Antibody variants against a lumazine-binding protein

The target is a lumazine-binding protein from Alphaproteobacteria: MALDISHAPAGLTQAVTRYFDALYFCDTDLLQRVFHPAASLFDADDGRIFADPISCYHDTILRRSPPAALNAPREDEILFVDLLSDAAATVKVRVRIHNNRFSDHLMFAHDGSEWRIVAKLWHLDEVAADA

The starting antibody Fv, with its heavy (HC) and light (LC) chains each numbered sequentially: VH: QITLKESGPTLVKPTQTLTLTCTVSGFDLKIRYLNWIRQPPGKALEWLGVIITEKEAYYNAAFMSRLTITKDNSKNQVVLTMNNMDPVDTATYYCARTSVRLENRDFDYWGQGTLVTVSS VL: DIQMTQSPSSLSASVGDRVTITCKASQDIYNALAWYQQKPGKAPKLLIYDARRLETGVPDRFSGSGYGTDFTFTISSLQPEDIATYFCQQGLSYPLTFGQGTKLEIK

Folding the sequences together gives this model.
């Protein structure tokens, strides 16, 4: 069921905000909170599908120069929320990391306490110059 | 099918300027970083620089004073210009694409390479 | 600049052997390490990214491990087509730097 963003569960939008903050500040504590430990990240490139566990992404975030440290432009946006149930959803977002603009489909599940990302499918949309 | 192809091979005299063109196909150059990397005979690979947008490039400081990399997205081309060539600059020169995980800075596709010989 | 030191510089092994190559970074590079195969007269081919992840289409006899400064590349059962020079490369910071390579030969 596709919903207006204003009707999304508050816990879901809070989890998406933690995701955005984890990336902008390179905050691995937020990353561990918002991602399920069994989560994987996927992309398709050149006719191939890549699957990387969240542990690899955690290490990438640890080594990244935080966009916040450089006062880099921030372009976080929730584009679409599709609820399967009160415990399962897909959220489409845009996010900018330095020069790179991404679109993500984030698959969320609720564990009884919090919404967690169980899968991320992402795409590089644009490489932009700093404004 | 993704391809990168360097122009050449090239013979250059000492002090002359080298110009190499990398022509790409099978992907959108606008959303990819391209690198120039060289390999002197029997030696390790040396990263020369990367072009990110038509206006932004980063260079290895060891070559920065004589190196320019440009990108023409409409022609699917990236051009290396290196001034004041010396015999020690003799190497195979490669263009290489940064993987879609741009901050990993690894190279998923390479050109076949082109030999540049610098001698009188 | 981050120096990458490989060992051994050359290695001779038989078909079916387990082969191990090491790479040491001069400073902590986390998981920002790639491994390449370069056959004579050819460009390098990416085998492993993020220290441990196989590039699509790379046989599973190839593997990588390590974190921080010490990294290992392994071929579990050497095949005749694996004759090549193997390089590590750090992706943490510019300038990007490569190990000097390990030349692998079949006995």
């Amino acid at each position: 069921m596709a919903l207006d963003i204003s009707h999304a569960p508050a816990g879901l939008t809070q989890a998406v905000t933690r995701y955005f903050d984890a990336l902008y500040f390179c905050d691995t504590d937020l990353l561990q909170r918002v991602f399920h430990p069994a989560a994987s990240l996927f992309d398709a490139d050149d006719g191939r599908i890549f699957a990387d566990p969240i542990s690899c992404y955690h290490d990438t975030i640890l080594r990244r120069s935080p966009p916040a440290a450089l006062n880099a432009p921030r372009e976080d946006e929730i584009l679409f929320v599709d609820l399967l149930s009160d415990a399962a959803a897909t959220v489409k977002v845009r996010v900018r990391i330095h020069n790179n603009r991404f679109s993500d489909h984030l698959m969320f599940a609720h564990d009884g306490s919090e919404w967690r990302i169980v899968a991320k499918l992402w795409h590089l949309d644009e490489v932009a110059a700093d404004a | 099918q993704i391809t990168l192809k360097e122009s050449g091979p090239t013979l250059v005299k000492p002090t002359q300027t080298l110009t190499l063109t990398c022509t790409v196909s099978g992907f959108d150059l606008k959303i990819r970083y391209l690198n120039w990397i060289r390999q002197p005979p029997g030696k390790a690979l040396e990263w020369l620089g990367v072009i990110i947008t038509e206006k932004e490039a980063y260079y290895n400081a060891a070559f920065m004073s004589r190196l320019t990399i440009t990108k023409d997205n409409s022609k699917n081309q990236v051009v290396l210009t290196m001034n004041n060539m010396d015999p020690v600059d003799t190497a195979t020169y490669y263009c290489a694409r940064t993987s879609v995980r741009l901050e990993n800075r690894d190279f998923d596709y390479w050109g076949q390479g082109t030999l540049v010989t610098v001698s009188s | 600049d981050i120096q990458m030191t490989q060992s051994p510089s050359s290695l001779s092994a038989s078909v079916g052997d387990r082969v191990t190559i090491t790479c040491k970074a001069s400073q902590d590079i986390y998981n920002a390490l790639a491994w390449y195969q370069q056959k004579p007269g050819k460009a390098p081919k990416l085998l492993i990214y993020d220290a441990r992840r196989l590039e699509t289409g790379v046989p599973d006899r190839f593997s990588g491990s390590g974190y921080g400064t010490d990294f290992t590349f392994t071929i579990s059962s050497l095949q005749p087509e694996d004759i090549a020079t193997y390089f590590c490369q750090q992706g943490l910071s510019y300038p990007l730097t490569f190990g000097q390579g390990t030349k692998l030969e079949i006995k």

All structures and outcomes here are computed predictions, not laboratory measurements.

Q: Does isoleucine in place of LC Glu55, in CDR-L2, leave binding better or worse than at the start?

A: Better, as predicted. The glutamate forms a salt bridge with target Arg48, whereas isoleucine rests against target Phe50. HC Tyr109 also gains contact with target Asp46, and LC Thr56 hydrogen-bonds to the backbone of target Ile49. A nonpolar side chain seems to suit this aromatic neighbour. This design becomes the reference, the best so far, on which the next step builds.

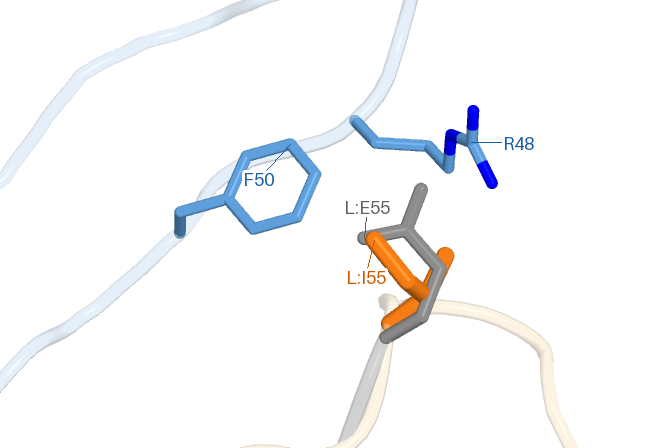
Isoleucine in place of LC Glu55, with the old side chain gray, the new one orange, and target Arg48 and Phe50 blue. Throughout, dashed lines are the polar contacts of just the one model drawn; some don't hold up in repeat predictions, and the text doesn't count them.

Q: Does serine in place of HC Lys30, in CDR-H1, give the target a stronger partner?

A: No, a roughly equivalent one is predicted. Either side chain only grazes target Val127. HC Arg101 loses its salt bridge to target Asp52 at no evident cost. The reference stands.

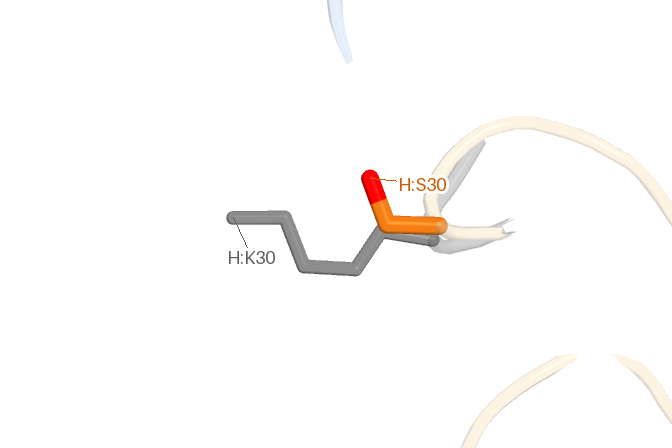
Serine in place of HC Lys30, with no target residue near enough to draw.

Q: Does asparagine in place of HC Ile31, in CDR-H1, compromise binding?

A: No, modelled binding about matches the reference. Both residues lie against target Glu126, so this contact apparently needs no hydrophobic side chain. Isoleucine stays.

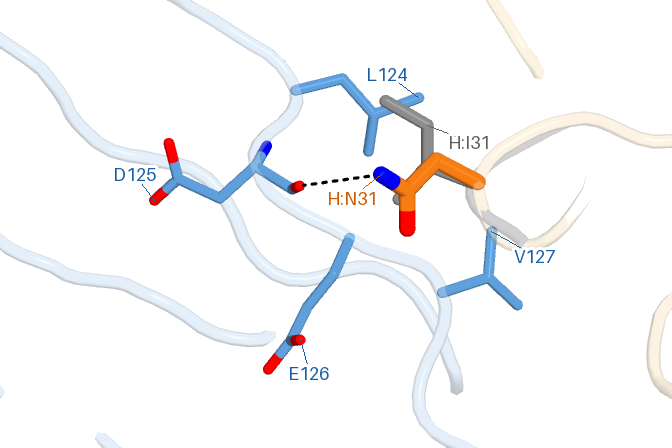
Asparagine in place of HC Ile31, beside target Leu124 through Val127.

Q: What would you anticipate from valine in place of LC Leu92, in CDR-L3?

A: Essentially no change in predicted binding. Leucine touches target Arg63, while the shorter valine makes no lasting contact, which suggests that this touch contributes little. Leucine stays.

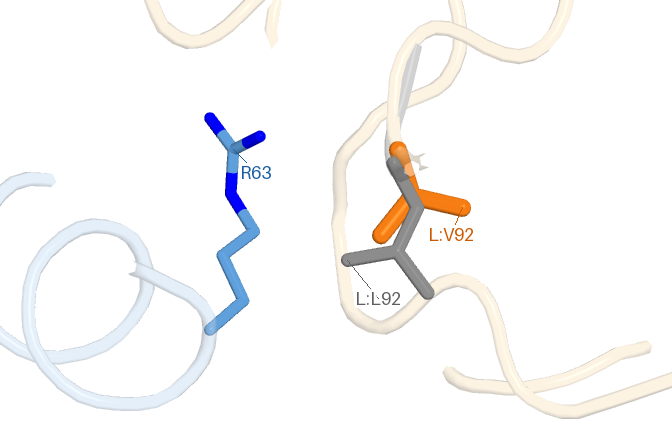
Valine in place of LC Leu92, near target Arg63.

Q: With threonine in place of HC Leu102, in CDR-H3, does binding go down?

A: No, it is predicted to go up. In the reference, leucine has no consistent partner, whereas threonine's backbone hydrogen-bonds to target Arg63. HC Val100 gains contact with target Phe102, though HC Arg101 loses its salt bridge to target Asp52. The smaller, polar residue may let the loop settle more favorably. This swap is carried forward.

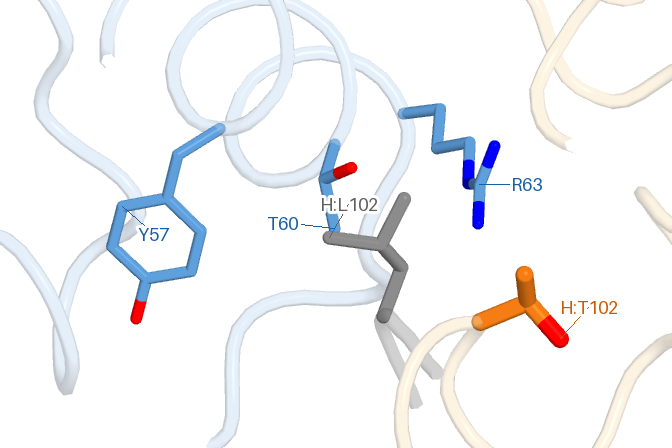
Threonine in place of HC Leu102, with target Tyr57, Thr60 and Arg63.

Q: Is binding better or worse with aspartate in place of LC Ile55, in CDR-L2?

A: Worse, by prediction. Isoleucine now only brushes target Arg48 and Phe50, and aspartate holds neither. HC Val100 loses target Phe102 and Trp122, and HC Tyr109 loses a hydrogen bond to target Asp46. New CDR-H2 contacts with target Asn99 and Val127 appear, but HC Glu56 also nears the like-charged target Asp130. The swap is dropped.

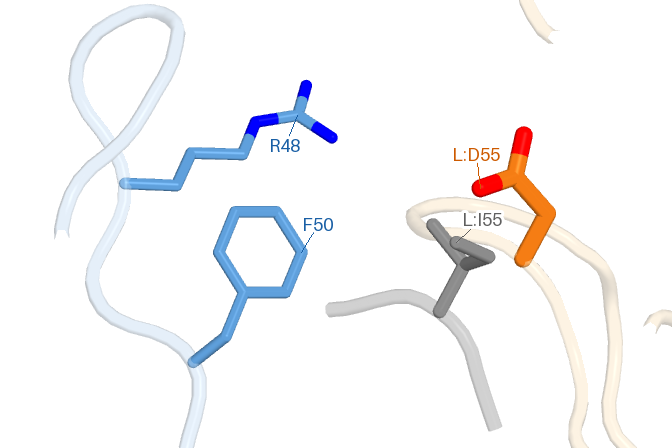
Aspartate in place of LC Ile55, near target Arg48 and Phe50.

Q: Do isoleucine in place of HC Val100 and leucine in place of HC Phe107, both in CDR-H3, compromise binding?

A: Yes, predicted binding is far worse. Isoleucine keeps valine's contacts with target Trp122 and Leu124 but loses target Phe102. Neither residue at HC 107 steadily meets the target. Target Arg63 gains a hydrogen bond with HC Asn104 but loses its bonds to LC Asn31 and LC Asp50. Either swap could be responsible, and neither is kept.

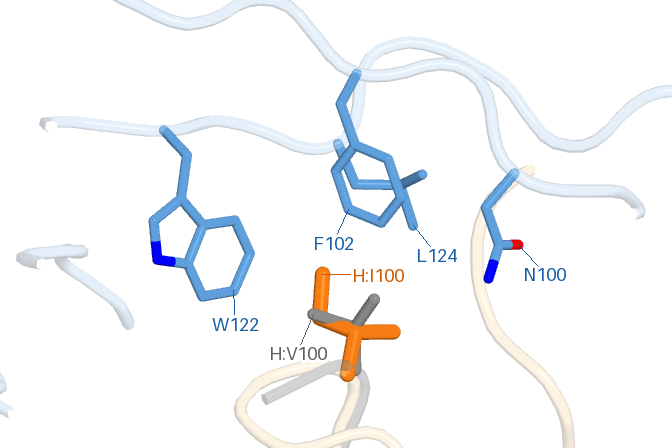
Isoleucine in place of HC Val100, with target Asn100, Phe102, Trp122 and Leu124.

Q: Do aspartate in place of HC Glu103, in CDR-H3, and threonine in place of LC Asn31, in CDR-L1, make a stronger partner?

A: Yes, a stronger one is predicted. Aspartate keeps the salt bridge to target Arg64 while giving up contact with target Thr60. Threonine, like asparagine, touches target Asp59 and hydrogen-bonds to target Arg63. These contacts do not explain the gain, and neither swap can be credited alone. Both enter the reference.

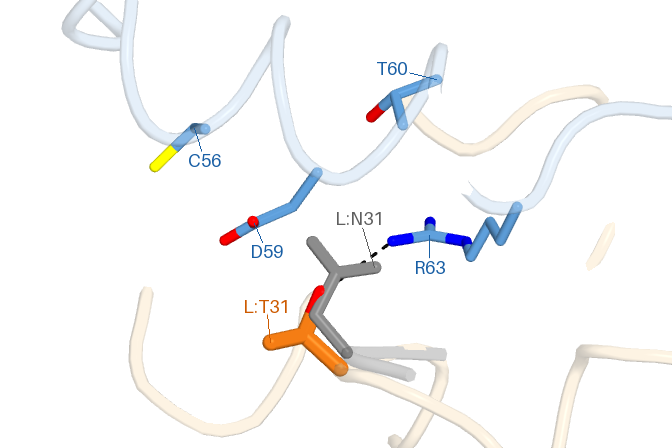
Threonine in place of LC Asn31, with target Cys56, Asp59, Thr60 and Arg63.

Q: What would you anticipate from glycine in place of HC Arg32, in CDR-H1, with valine in place of HC Ile52, in CDR-H2?

A: A steep predicted decline. In the reference, the arginine pairs with target Asp45 and the isoleucine touches target Asn99. The variant cannot be placed reliably, so its contacts are unknown. Losing the charge pair is one plausible cause. Both swaps are dropped.

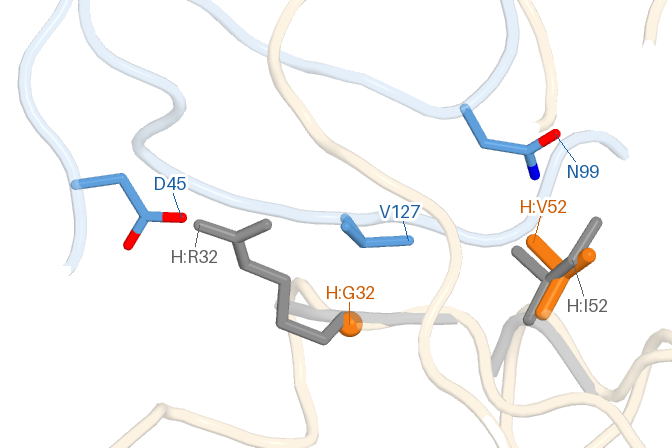
Glycine in place of HC Arg32 and valine in place of HC Ile52, overlaid on the reference pose by target Asp45, Asn99 and Val127.

Q: With tyrosine in place of HC Arg32 and phenylalanine in place of HC Tyr33, both in CDR-H1, does binding go down?

A: Yes, predicted binding falls sharply, and no dependable pose emerges. The arginine's salt bridge to target Asp45 is again impossible. HC Tyr33 touches target Val127 and hydrogen-bonds to target Asn100, and phenylalanine lacks its hydroxyl. Either loss may matter. The reference stands.

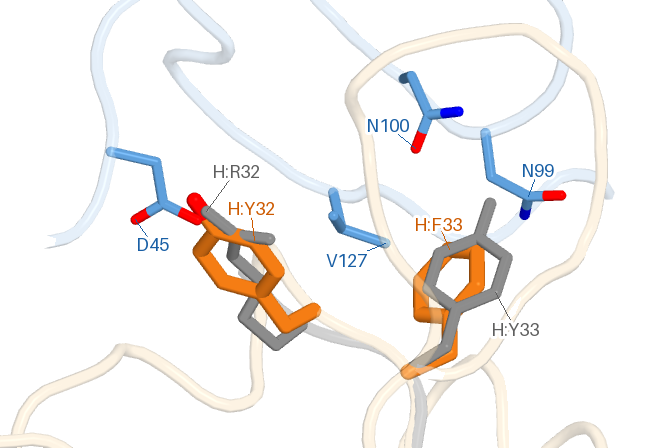
Tyrosine in place of HC Arg32 and phenylalanine in place of HC Tyr33, overlaid on the reference pose by target Asp45, Asn100 and Val127.

Q: On the present reference, does aspartate in place of LC Ile55 leave binding better or worse?

A: Far worse, as modelled. Isoleucine grazes target Arg48 and Phe50, aspartate only the former. HC Val100 loses target Trp122 and Leu124, HC Arg101 replaces HC Arg97 as partner to target Asp45, and LC Thr56 gains a hydrogen bond to target Arg48. Both acids tried at LC 55 trail isoleucine, suggesting that negative charge fits poorly despite the nearby arginine. Isoleucine stays.

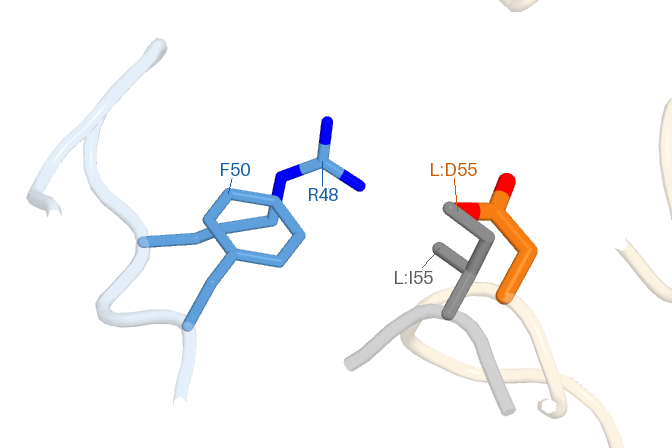
Aspartate in place of LC Ile55, beside target Arg48 and Phe50.

Q: Does leucine in place of HC Ile31, in CDR-H1, give the target a stronger partner?

A: No, a comparable one is predicted. Leucine meets target Glu126 as isoleucine does, and HC Tyr109 loses a hydrogen bond to target Arg48 without apparent penalty. Side-chain shape seems to matter little here. The reference is unchanged.

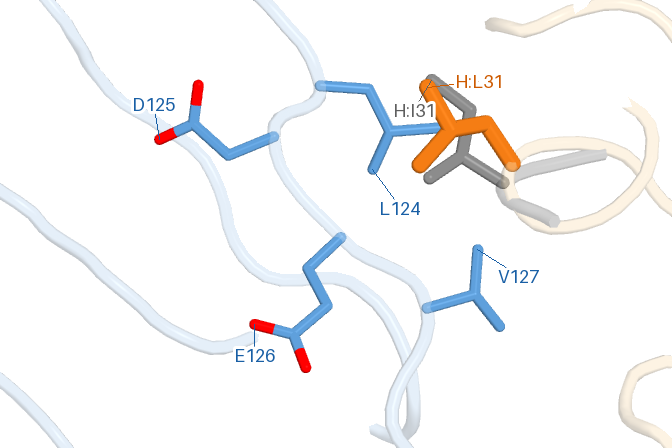
Leucine in place of HC Ile31, beside target Leu124 through Val127.

Q: Do leucine in place of HC Arg101, in CDR-H3, and arginine in place of LC Tyr30, in CDR-L1, compromise binding?

A: Yes, severely, by prediction. HC Arg101 forms a salt bridge with target Asp43 and lies against target Phe50 and Trp122, while LC Tyr30 rests on target Leu62 and Arg63. The variant has no trustworthy pose, but losing a charge pair and adding positive charge beside target Arg63 could both hurt. Neither swap is kept.

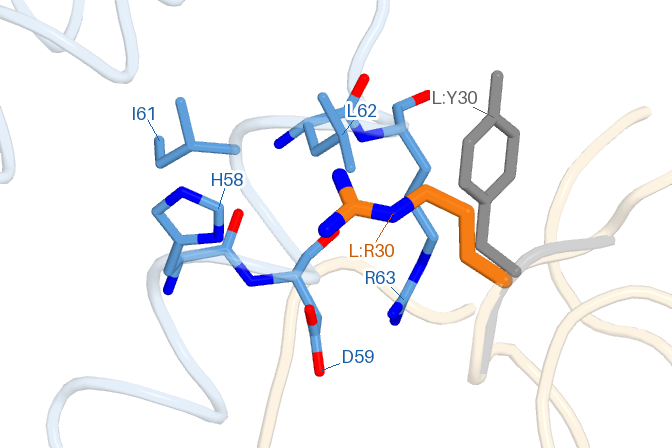
Arginine in place of LC Tyr30, overlaid on the reference pose by target Asp59, Leu62 and Arg63.

Q: What would you anticipate from valine in place of HC Arg101 alone?

A: A decline in predicted binding. Valine still touches target Phe50 and Trp122 but cannot pair with target Asp43. LC Thr31 also loses packing against target Asp59, as does LC Tyr49 against target Asp52. This step suggests that the position needs charge as well as packing. Arginine stays.

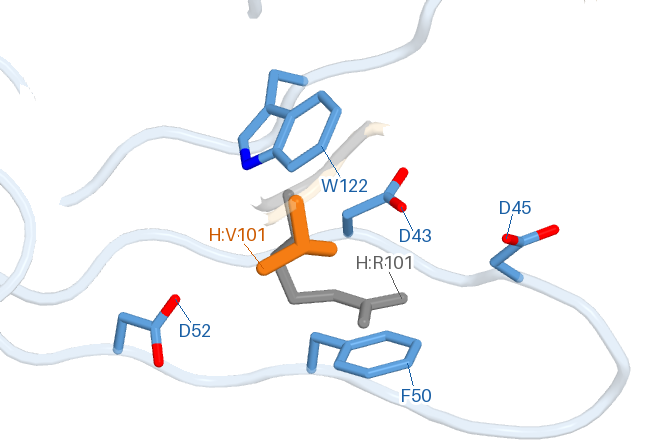
Valine in place of HC Arg101, with target Asp43, Phe50 and Trp122.

Q: With asparagine in place of LC Tyr49, in the framework, does binding go down?

A: Yes, predicted binding drops a long way. Tyrosine lies against target Phe50 and Asp52 and hydrogen-bonds to the latter. No reliable pose is found for the variant, but asparagine is probably too small to do both jobs. Tyrosine stays.

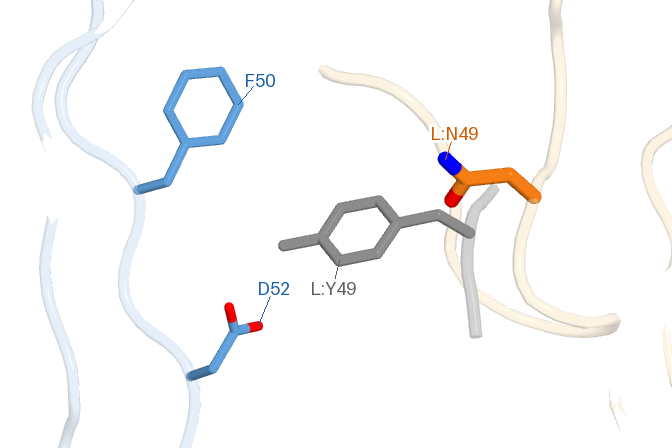
Asparagine in place of LC Tyr49, near target Phe50 and Asp52.

Q: Is binding better or worse with glutamate in place of LC Ile29, in CDR-L1, and alanine in place of framework LC Tyr49?

A: Far worse, as computed, with no settled pose. Alanine removes the ring and hydroxyl that meet target Phe50 and Asp52. The isoleucine only skims target Arg63, though a charge there might disturb its loop. The result fits a need for tyrosine without isolating it. Both swaps are dropped.

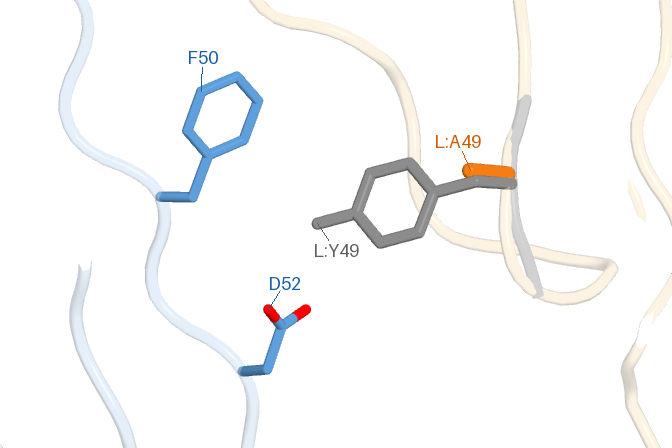
Alanine in place of LC Tyr49, overlaid on the reference pose by target Phe50 and Asp52.

Q: Do leucine in place of HC Arg101 and arginine in place of HC Tyr109, both in CDR-H3, make a stronger partner?

A: No, a much weaker one is predicted. Leucine keeps target Phe50 but loses target Asp43 and Trp122. The tyrosine hydrogen-bonds to target Asp46 and Arg48, whereas arginine pairs with the first but brings like charge near the second. LC Tyr49 also loses packing against target Asp52. Both swaps may contribute, and neither is kept.

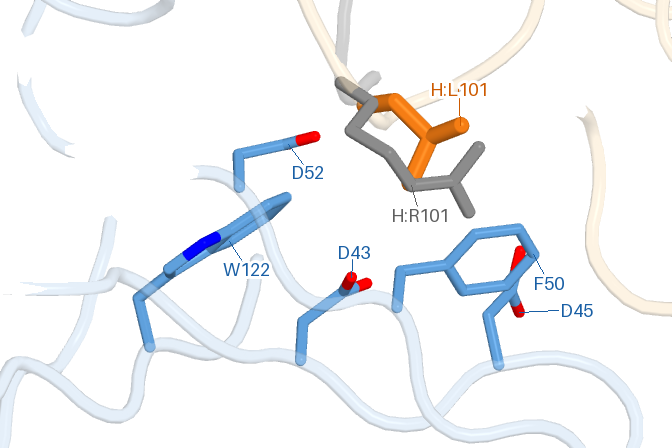
Leucine in place of HC Arg101, with target Asp43, Phe50 and Trp122.

The best design overall has isoleucine in place of LC Glu55, threonine in place of HC Leu102, aspartate in place of HC Glu103 and threonine in place of LC Asn31. It is predicted to bind far better than the start: VH: QITLKESGPTLVKPTQTLTLTCTVSGFDLKIRYLNWIRQPPGKALEWLGVIITEKEAYYNAAFMSRLTITKDNSKNQVVLTMNNMDPVDTATYYCARTSVRTDNRDFDYWGQGTLVTVSS VL: DIQMTQSPSSLSASVGDRVTITCKASQDIYTALAWYQQKPGKAPKLLIYDARRLITGVPDRFSGSGYGTDFTFTISSLQPEDIATYFCQQGLSYPLTFGQGTKLEIK

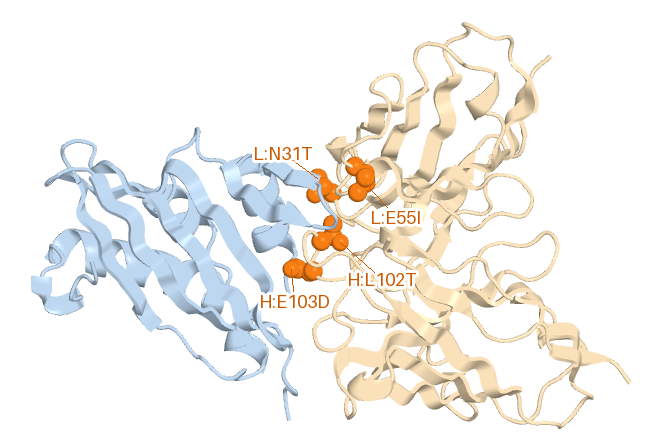
The final complex, target pale blue and binder pale orange, with side chains that differ from the start as orange spheres.

The predictions favor a binder that complements this target's charges and covers its aromatic residues. Arginines at HC 32, 97 and 101 face target Asp43 and Asp45, while aspartates at LC 50 and HC 103 meet target Arg63 and Arg64. HC Val100 covers target Phe102, Trp122 and Leu124. Single swaps most directly support arginine at HC 101 and tyrosine at LC 49, each combining a polar bond with packing on target Phe50.

The predictions also favor nonpolar isoleucine at LC 55, threonine at HC 102, and HC Asp103 together with LC Thr31. HC 30, HC 31 and LC 92 tolerate the swaps tried. The computed outcomes argue against acids at LC 55, small residues at LC 49 and aliphatic ones at HC 101. Less certainly, since the evidence comes from paired swaps, they also discourage removing HC Arg32 or disturbing the contacts around target Arg63.